Designing a minibinder against a Pseudomonas CdiA-CT protein

The target is a bacterial CdiA-CT RNAse A domain-containing protein from Pseudomonas.

Target sequence: MSTFERVESAEWAVSQTLKASRLRILMYSKTQFIRKSNRLVLDFDAQQEVGWGIYRSAPNTPVTMTRLRAIIEFVEFNHMPRYILTAFPIP

Starting binder sequence: SEEEFFDALADGIVPDETVGKSDDELKELLKQRVEVALDKMAERYGGEAVAELKKKLYVQLNDESKSVEEIVSAVLDLLIEFLKEEKEKRANQ

Backbone model:
């Protein structure tokens, strides 16, 4: 379980993640018709606090997190290509 | 399968991340990776089949007016078009 500390931190961290992987995102968007998976997982270390989380093994001890995972899901809706972006801090 | 082959080619051409690399470094890396991809395509489809594609790819890779994103987009478009043409040839045999 994890959450971003602030909305501004989340927006910045996600923006940095997408920027770092912009060529892979471009590739995945153009090659969707041949891929078995419609999900692109991007892990990024912002190298500063972006949020916190709790391990199952120590649920009462919050852990500060500097890394995040962004998941881009490429879908078709009403015959139009679209994507869904989900992001959250990770250890 | 042919889809798995193309998927692997695309993954081999496009760098996983761009942090810490200049546009020139990325362009040089793309040239090297496209050369590897062309060798694999020639092995699978024959050197004659890929000769025209190779010329088109080098035009894009050597276009100094293009950003790295524009080059990647153009390279992928050429590969996708080649794949579509090969599928049509095989469907007509």
């Amino acid at each position: 379980m994890s959450t971003f500390e602030r909305v501004e931190s989340a927006e910045w961290a996600v923006s940095q993640t997408l920027k770092a992987s912009r060529l892979r995102i471009l590739m995945y968007s153009k090659t969707q018709f041949i891929r078995k998976s419609n999900r692109l997982v991007l892990d990024f270390d912002a190298q500063q606090e972006v949020g916190w989380g709790i391990y199952r093994s120590a649920p009462n001890t919050p852990v500060t997190m500097t890394r995040l995972r962004a998941i881009i899901e490429f879908v078709e809706f009403n015959h139009m290509p679209r994507y869904i972006l989900t992001a959250f801090p990770i250890p | 399968s042919e889809e798995e082959f193309f998927d692997a080619l695309a993954d081999g051409i496009v760098p996983d991340e761009t942090v810490g690399k200049s546009d020139d470094e990325l362009k040089e890396l793309l040239k090297q990776r496209v050369e590897v991809a062309l060798d694999k395509m020639a092995e699978r489809y024959g050197g004659e089949a890929v000769a025209e594609l190779k010329k088109k790819l080098y035009v894009q890779l050597n276009d100094e007016s293009k950003s790295v994103e524009e080059i990647v987009s153009a390279v992928l478009d050429l590969l996708i078009e080649f794949l579509k043409e090969e599928k049509e040839k095989r469907a007509n045999q």

Every structure and binding outcome described here is a computed prediction, and none has been measured.

The first trial makes the binder changes E4D and E69M. E4 forms a salt bridge with target K36, while E69 pairs with target R22 and lies against L23. Predicted binding is essentially unchanged, and the starting design remains the parent sequence. D4 keeps its salt bridge, and M69 trades the charge pair for contact with target L26, perhaps an even exchange.

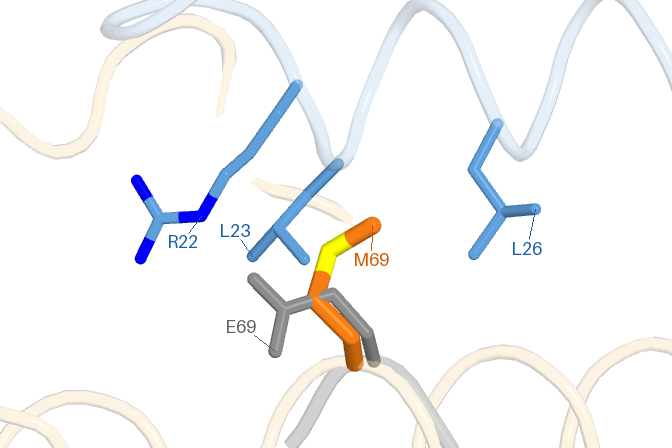
E69M beside target R22, L23 and L26, with the old side chain gray, the new one orange and target residues blue. Throughout, dashed lines are the polar contacts of just the one model drawn; the text counts only contacts that most of the models share.

The second trial combines P15Q and L76D. Loop residue P15 touches target L23, and L76, in helix 4, rests against target M27 and K30. The variant comes out far behind in the prediction and is dropped. No reliable binding arrangement emerges, so new contacts cannot be read, but burying a carboxylate beside methionine is plausibly costly.

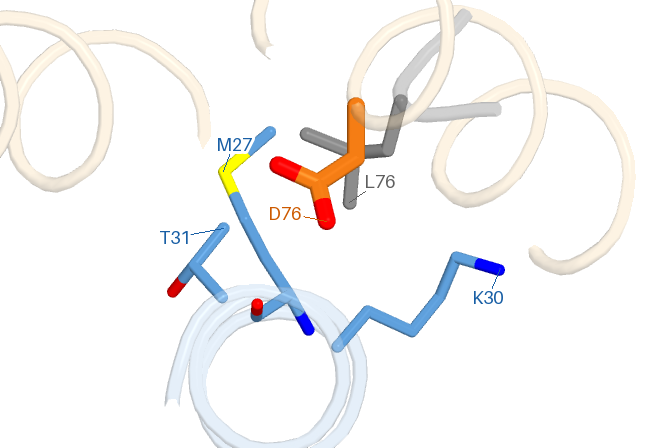
L76D with target M27, K30 and T31.

The third trial pairs L76Q, at that same site, with F6V in helix 1, where the ring covers target T31 and I34. Binding is predicted to be far weaker, and neither change is kept. Again the binder cannot be placed with confidence. Both changes remove nonpolar surface, and either could be responsible.

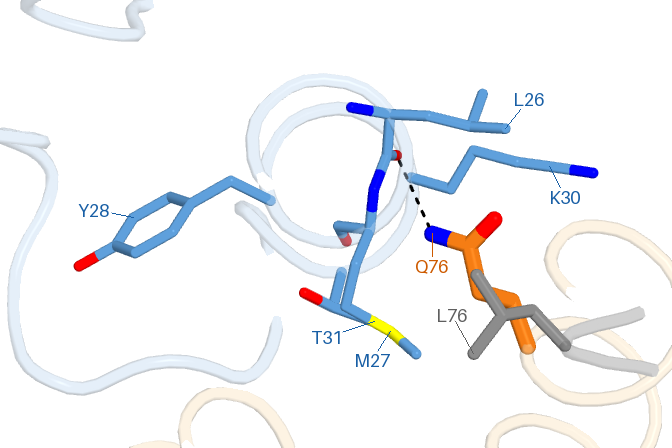
L76Q among target L26, M27, Y28, K30 and T31.

The fourth trial alters the binder loop with V14T and V19L. V14 contacts target L23 and M27, and V19 contacts target A20. The pair is predicted to improve binding and enters the parent sequence. The binder shifts: L19 reaches target F44, while T14 only grazes target A20 and R24. Binder E3 gains a salt bridge to target R35 and binder L9 replaces A10 against target M27, although binder D11 and D16 lose their salt bridges. The benefit may come from the new seating as a whole.

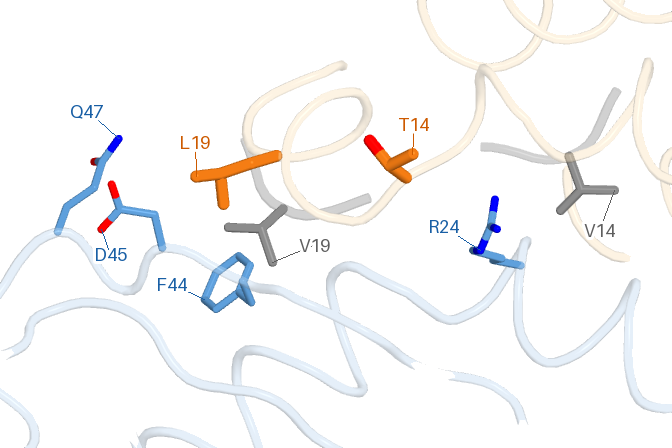
V14T and V19L with target R24, F44, D45 and Q47, the old binder overlaid on the new pose.

In the fifth trial, the changes are P15L and D16Y. P15 now sits on target strand residues L42 and F44, and D16 hydrogen-bonds to the backbone of target D45. This variant comes out behind in the prediction and is set aside. Neither new residue holds a lasting contact, which suggests that the loop's attachment to the strand matters.

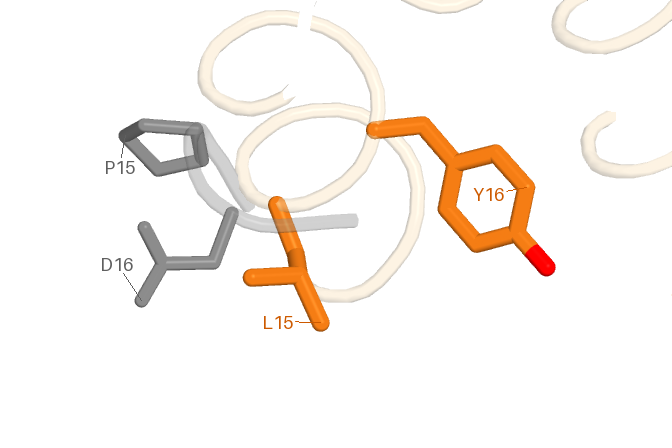
P15L and D16Y, the old binder overlaid on the new pose, with no target residue near enough to draw.

The sixth trial introduces I13F and A37T. Loop residue I13 touches target L23 and M27 and makes a backbone hydrogen bond to R24, whereas A37, in helix 2, has no regular target partner. The variant is predicted to bind more tightly, and both changes carry forward. F13 spreads across target L23, R24 and M27, while binder A10 and V72 gain contacts with target M27 and L23, respectively. Because T37 stays off the interface, the broader aromatic surface is the likelier cause, though it is not tested alone.

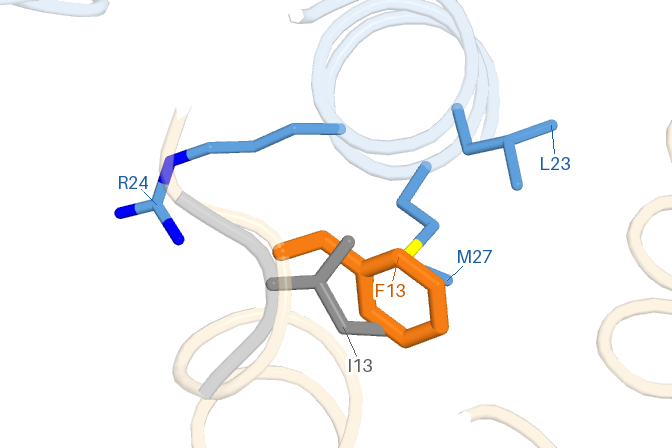
I13F with target L23, R24 and M27.

The seventh trial makes D7H and I80V. D7, in helix 1, forms a salt bridge with target R35, and I80, in helix 4, meets target F33. Together the changes are predicted to impair binding severely, and they are discarded. V80 still reaches F33, but H7 merely brushes target Y28, and binder E3 also loses its salt bridge to R35. Depriving that arginine of both acidic partners is a likely reason, although the smaller valine may contribute.

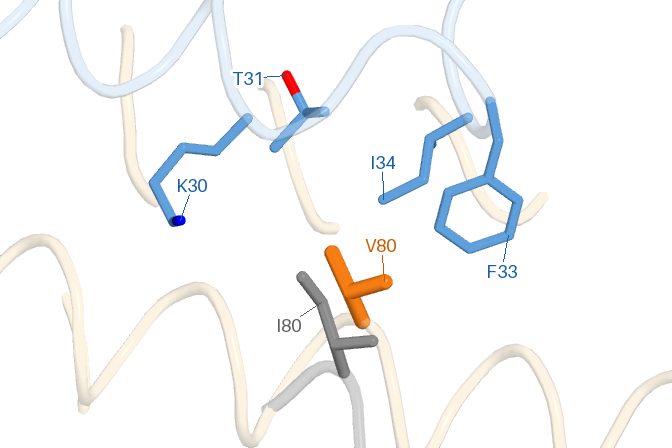
I80V with target K30, T31, F33 and I34.

The eighth trial brings E3Q and S73L. E3 pairs with target R35, and S73, in helix 4, hydrogen-bonds to target K30. The prediction is about level, so the parent sequence stands. Q3 stays against R35 and hydrogen-bonds to the backbone of target K36. L73 lies on target L26 and K30, while binder D77 loses its salt bridge to that lysine. The new contacts may offset the lost ones.

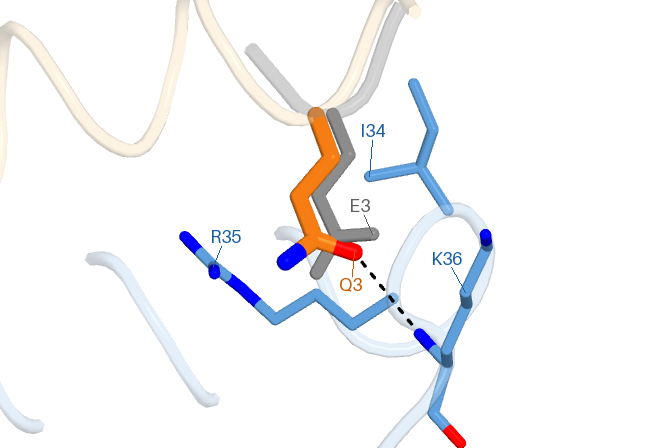
E3Q with target I34, R35 and K36.

The ninth trial makes L19F and V68I. L19 contacts target A20 and F44, and V68, in helix 4, contacts target L23. The variant comes out ahead in the prediction and becomes the parent sequence. Both residues keep their partners, so the contacts alone do not explain the gain. The larger side chains may fill space better, with F19 offering F44 an aromatic neighbor.

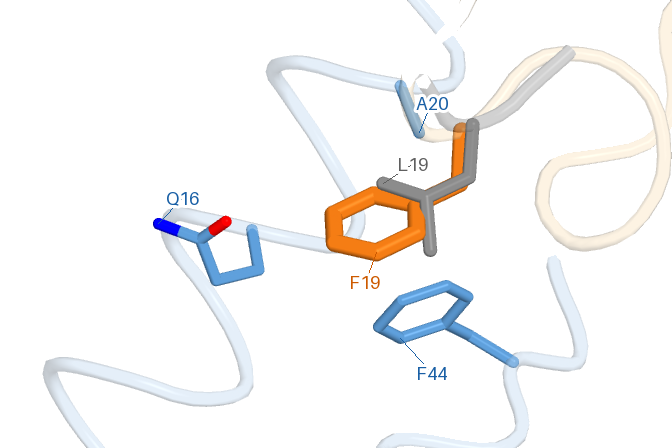
L19F with target Q16, A20 and F44.

The tenth trial combines L9V, where the leucine touches target M27, with the reversal I68V beside target L23. Predicted binding holds steady, and the parent sequence retains L9 and I68. Both valines preserve those contacts. This hints that F19 supplies most of the preceding gain, though the accompanying L9V prevents a clean comparison.

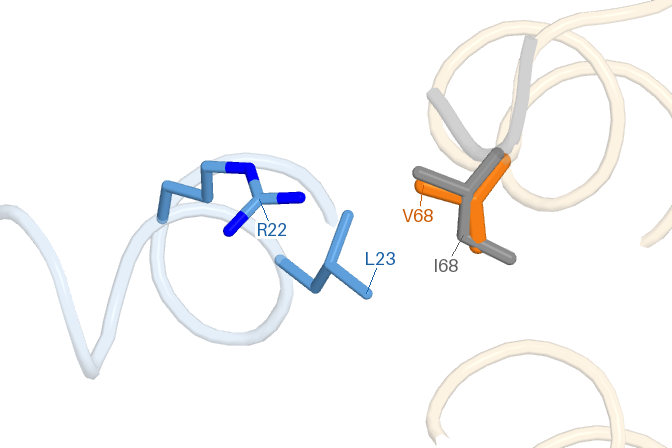
I68V with target R22 and L23.

In the eleventh trial, E43K in helix 2 and L79I in helix 4 replace residues with no persistent target contact. The prediction scarcely moves, and neither is adopted. The new side chains also stay off the target. Binder D11 loses a salt bridge it has formed with target R24, apparently at little cost.

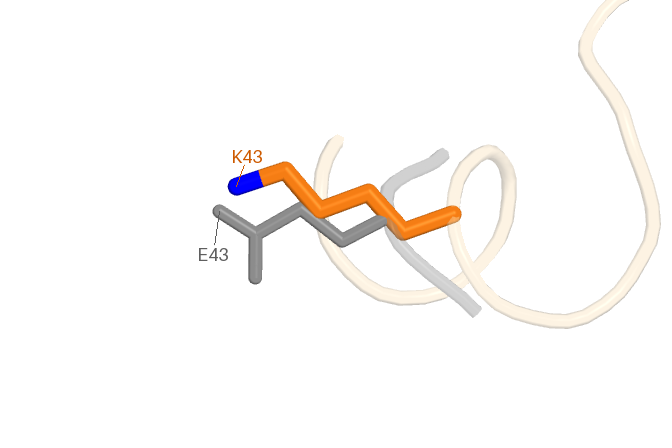
E43K, with no target residue close enough to show.

The twelfth trial places E2F and F6D in helix 1. E2 only skims target I34, while F6 covers it together with T31. The variant is predicted to bind more weakly and is not kept. F2 now meets I34, but D6 retains only T31. A short, charged side chain probably suits this largely nonpolar patch poorly, and the added ring does not appear to compensate.

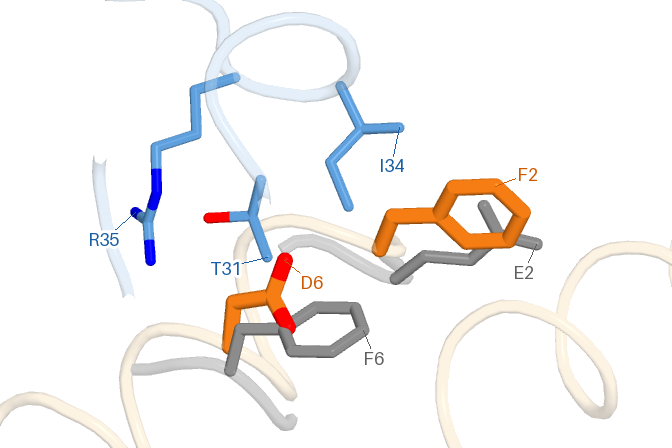
F6D and E2F with target T31, I34 and R35.

The thirteenth trial makes E2L and I80Y, at positions facing target I34 and F33, respectively. It comes out roughly even in the prediction, leaving the parent sequence unchanged. L2 settles against I34 and Y80 against F33, but target K30 loses its hydrogen bond from binder S73 and its salt bridge with D77. Added packing may be balanced by these polar losses.

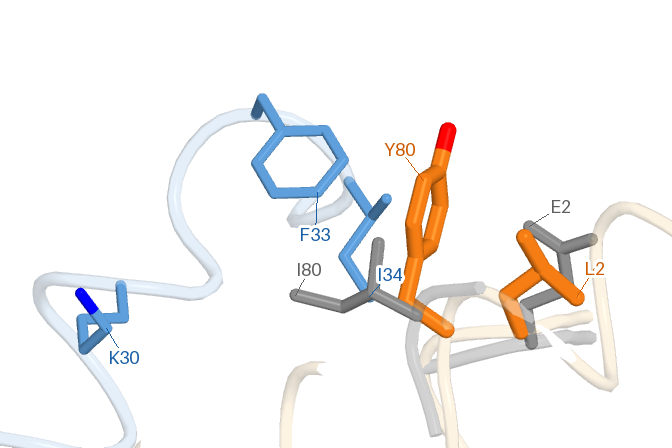
I80Y and E2L with target K30, F33 and I34.

The fourteenth trial joins P15F and L76A. P15 rests on target L42 and F44, and L76 on target M27 and K30. Predicted binding falls sharply, and the pair is dropped. F15 touches target A20 and F44 but leaves L42, A76 keeps its partners with much less surface, and binder A10 loses its contacts with target R24, M27 and Y28. An altered loop shape or an underfilled site at position 76 could each be the cause.

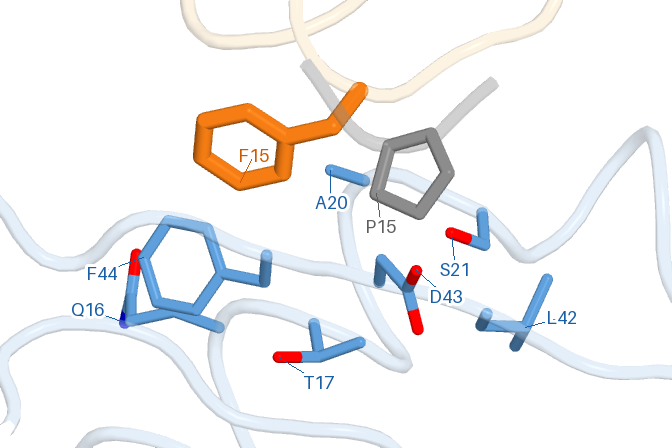
P15F with target residues including A20, L42 and F44.

The fifteenth trial makes E3W and D16I, replacing the acids that engage target R35 and the backbone of target D45. Much weaker binding is predicted, and the parent sequence stays. W3 lies against target I34 instead, and I16 finds no stable partner. The loss of both polar attachments probably outweighs the new packing.

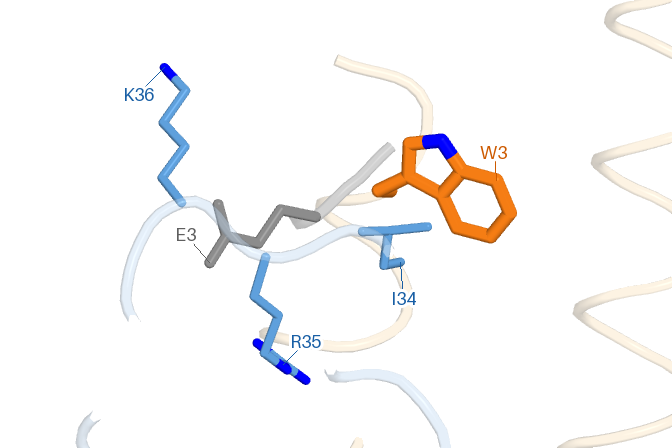
E3W with target I34, R35 and K36.

The sixteenth trial combines L9F and E69D. L9 touches target M27, while E69 pairs with target R22 and contacts L23. The changes are predicted to impair binding and are left out. F9 still meets M27, and D69 keeps the salt bridge but no longer reaches L23. Binder E3 loses its salt bridge and A10 its packing, so the bulkier ring may displace helix 1, though the shorter acid could also matter.

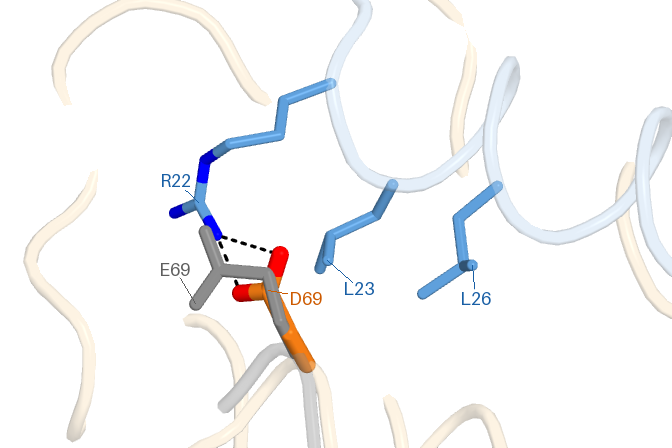
E69D with target R22, L23 and L26.

The best design overall is the one from the ninth trial, carrying I13F, V14T, V19F, A37T and V68I. It comes out far ahead of the start in the prediction, with a confidently modelled interface.

Final binder sequence: SEEEFFDALADGFTPDETFGKSDDELKELLKQRVEVTLDKMAERYGGEAVAELKKKLYVQLNDESKSIEEIVSAVLDLLIEFLKEEKEKRANQ

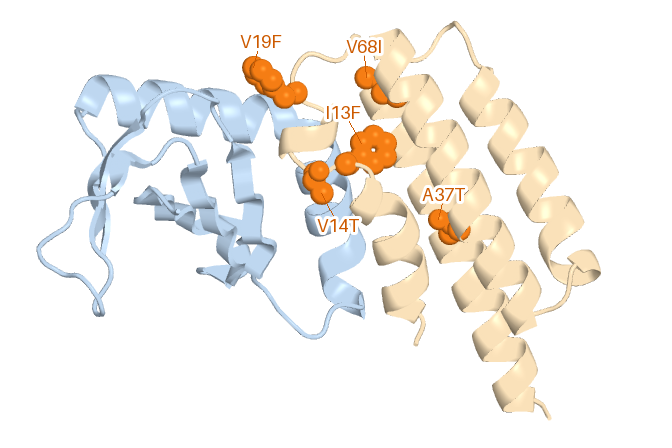
The final complex, with the target pale blue, the binder pale orange and side chains that differ from the start as orange spheres.

The predictions favor a binder that covers the target's helical face with nonpolar side chains. Binder L9, A10, F13, I68, V72 and L76 gather around target L23 and M27, while binder F6 covers target T31 and I34, and binder I80 meets target F33. Valine appears acceptable at 9 and 68, and tyrosine at 80. They also favor a loop that reaches the target strand, with proline at 15 against target L42 and F44, phenylalanine at 19 against target A20 and F44, and aspartate at 16 bonding to the backbone of target D45. Around these contacts, binder acids meet target bases: E3 and D7 with R35, D23 and E69 with R22, and, seemingly more dispensably, D11 with R24 and D77 with K30. Glutamine also appears tolerated at 3.

The predictions disfavor variants with a small or polar residue at 76, without the ring at 6, the proline at 15 or the acids at 7 and 16, or with an aromatic residue at 3 or 9. Each of these cautions is inferred from paired changes, and the most consistent evidence concerns binder F6, P15, D16 and L76.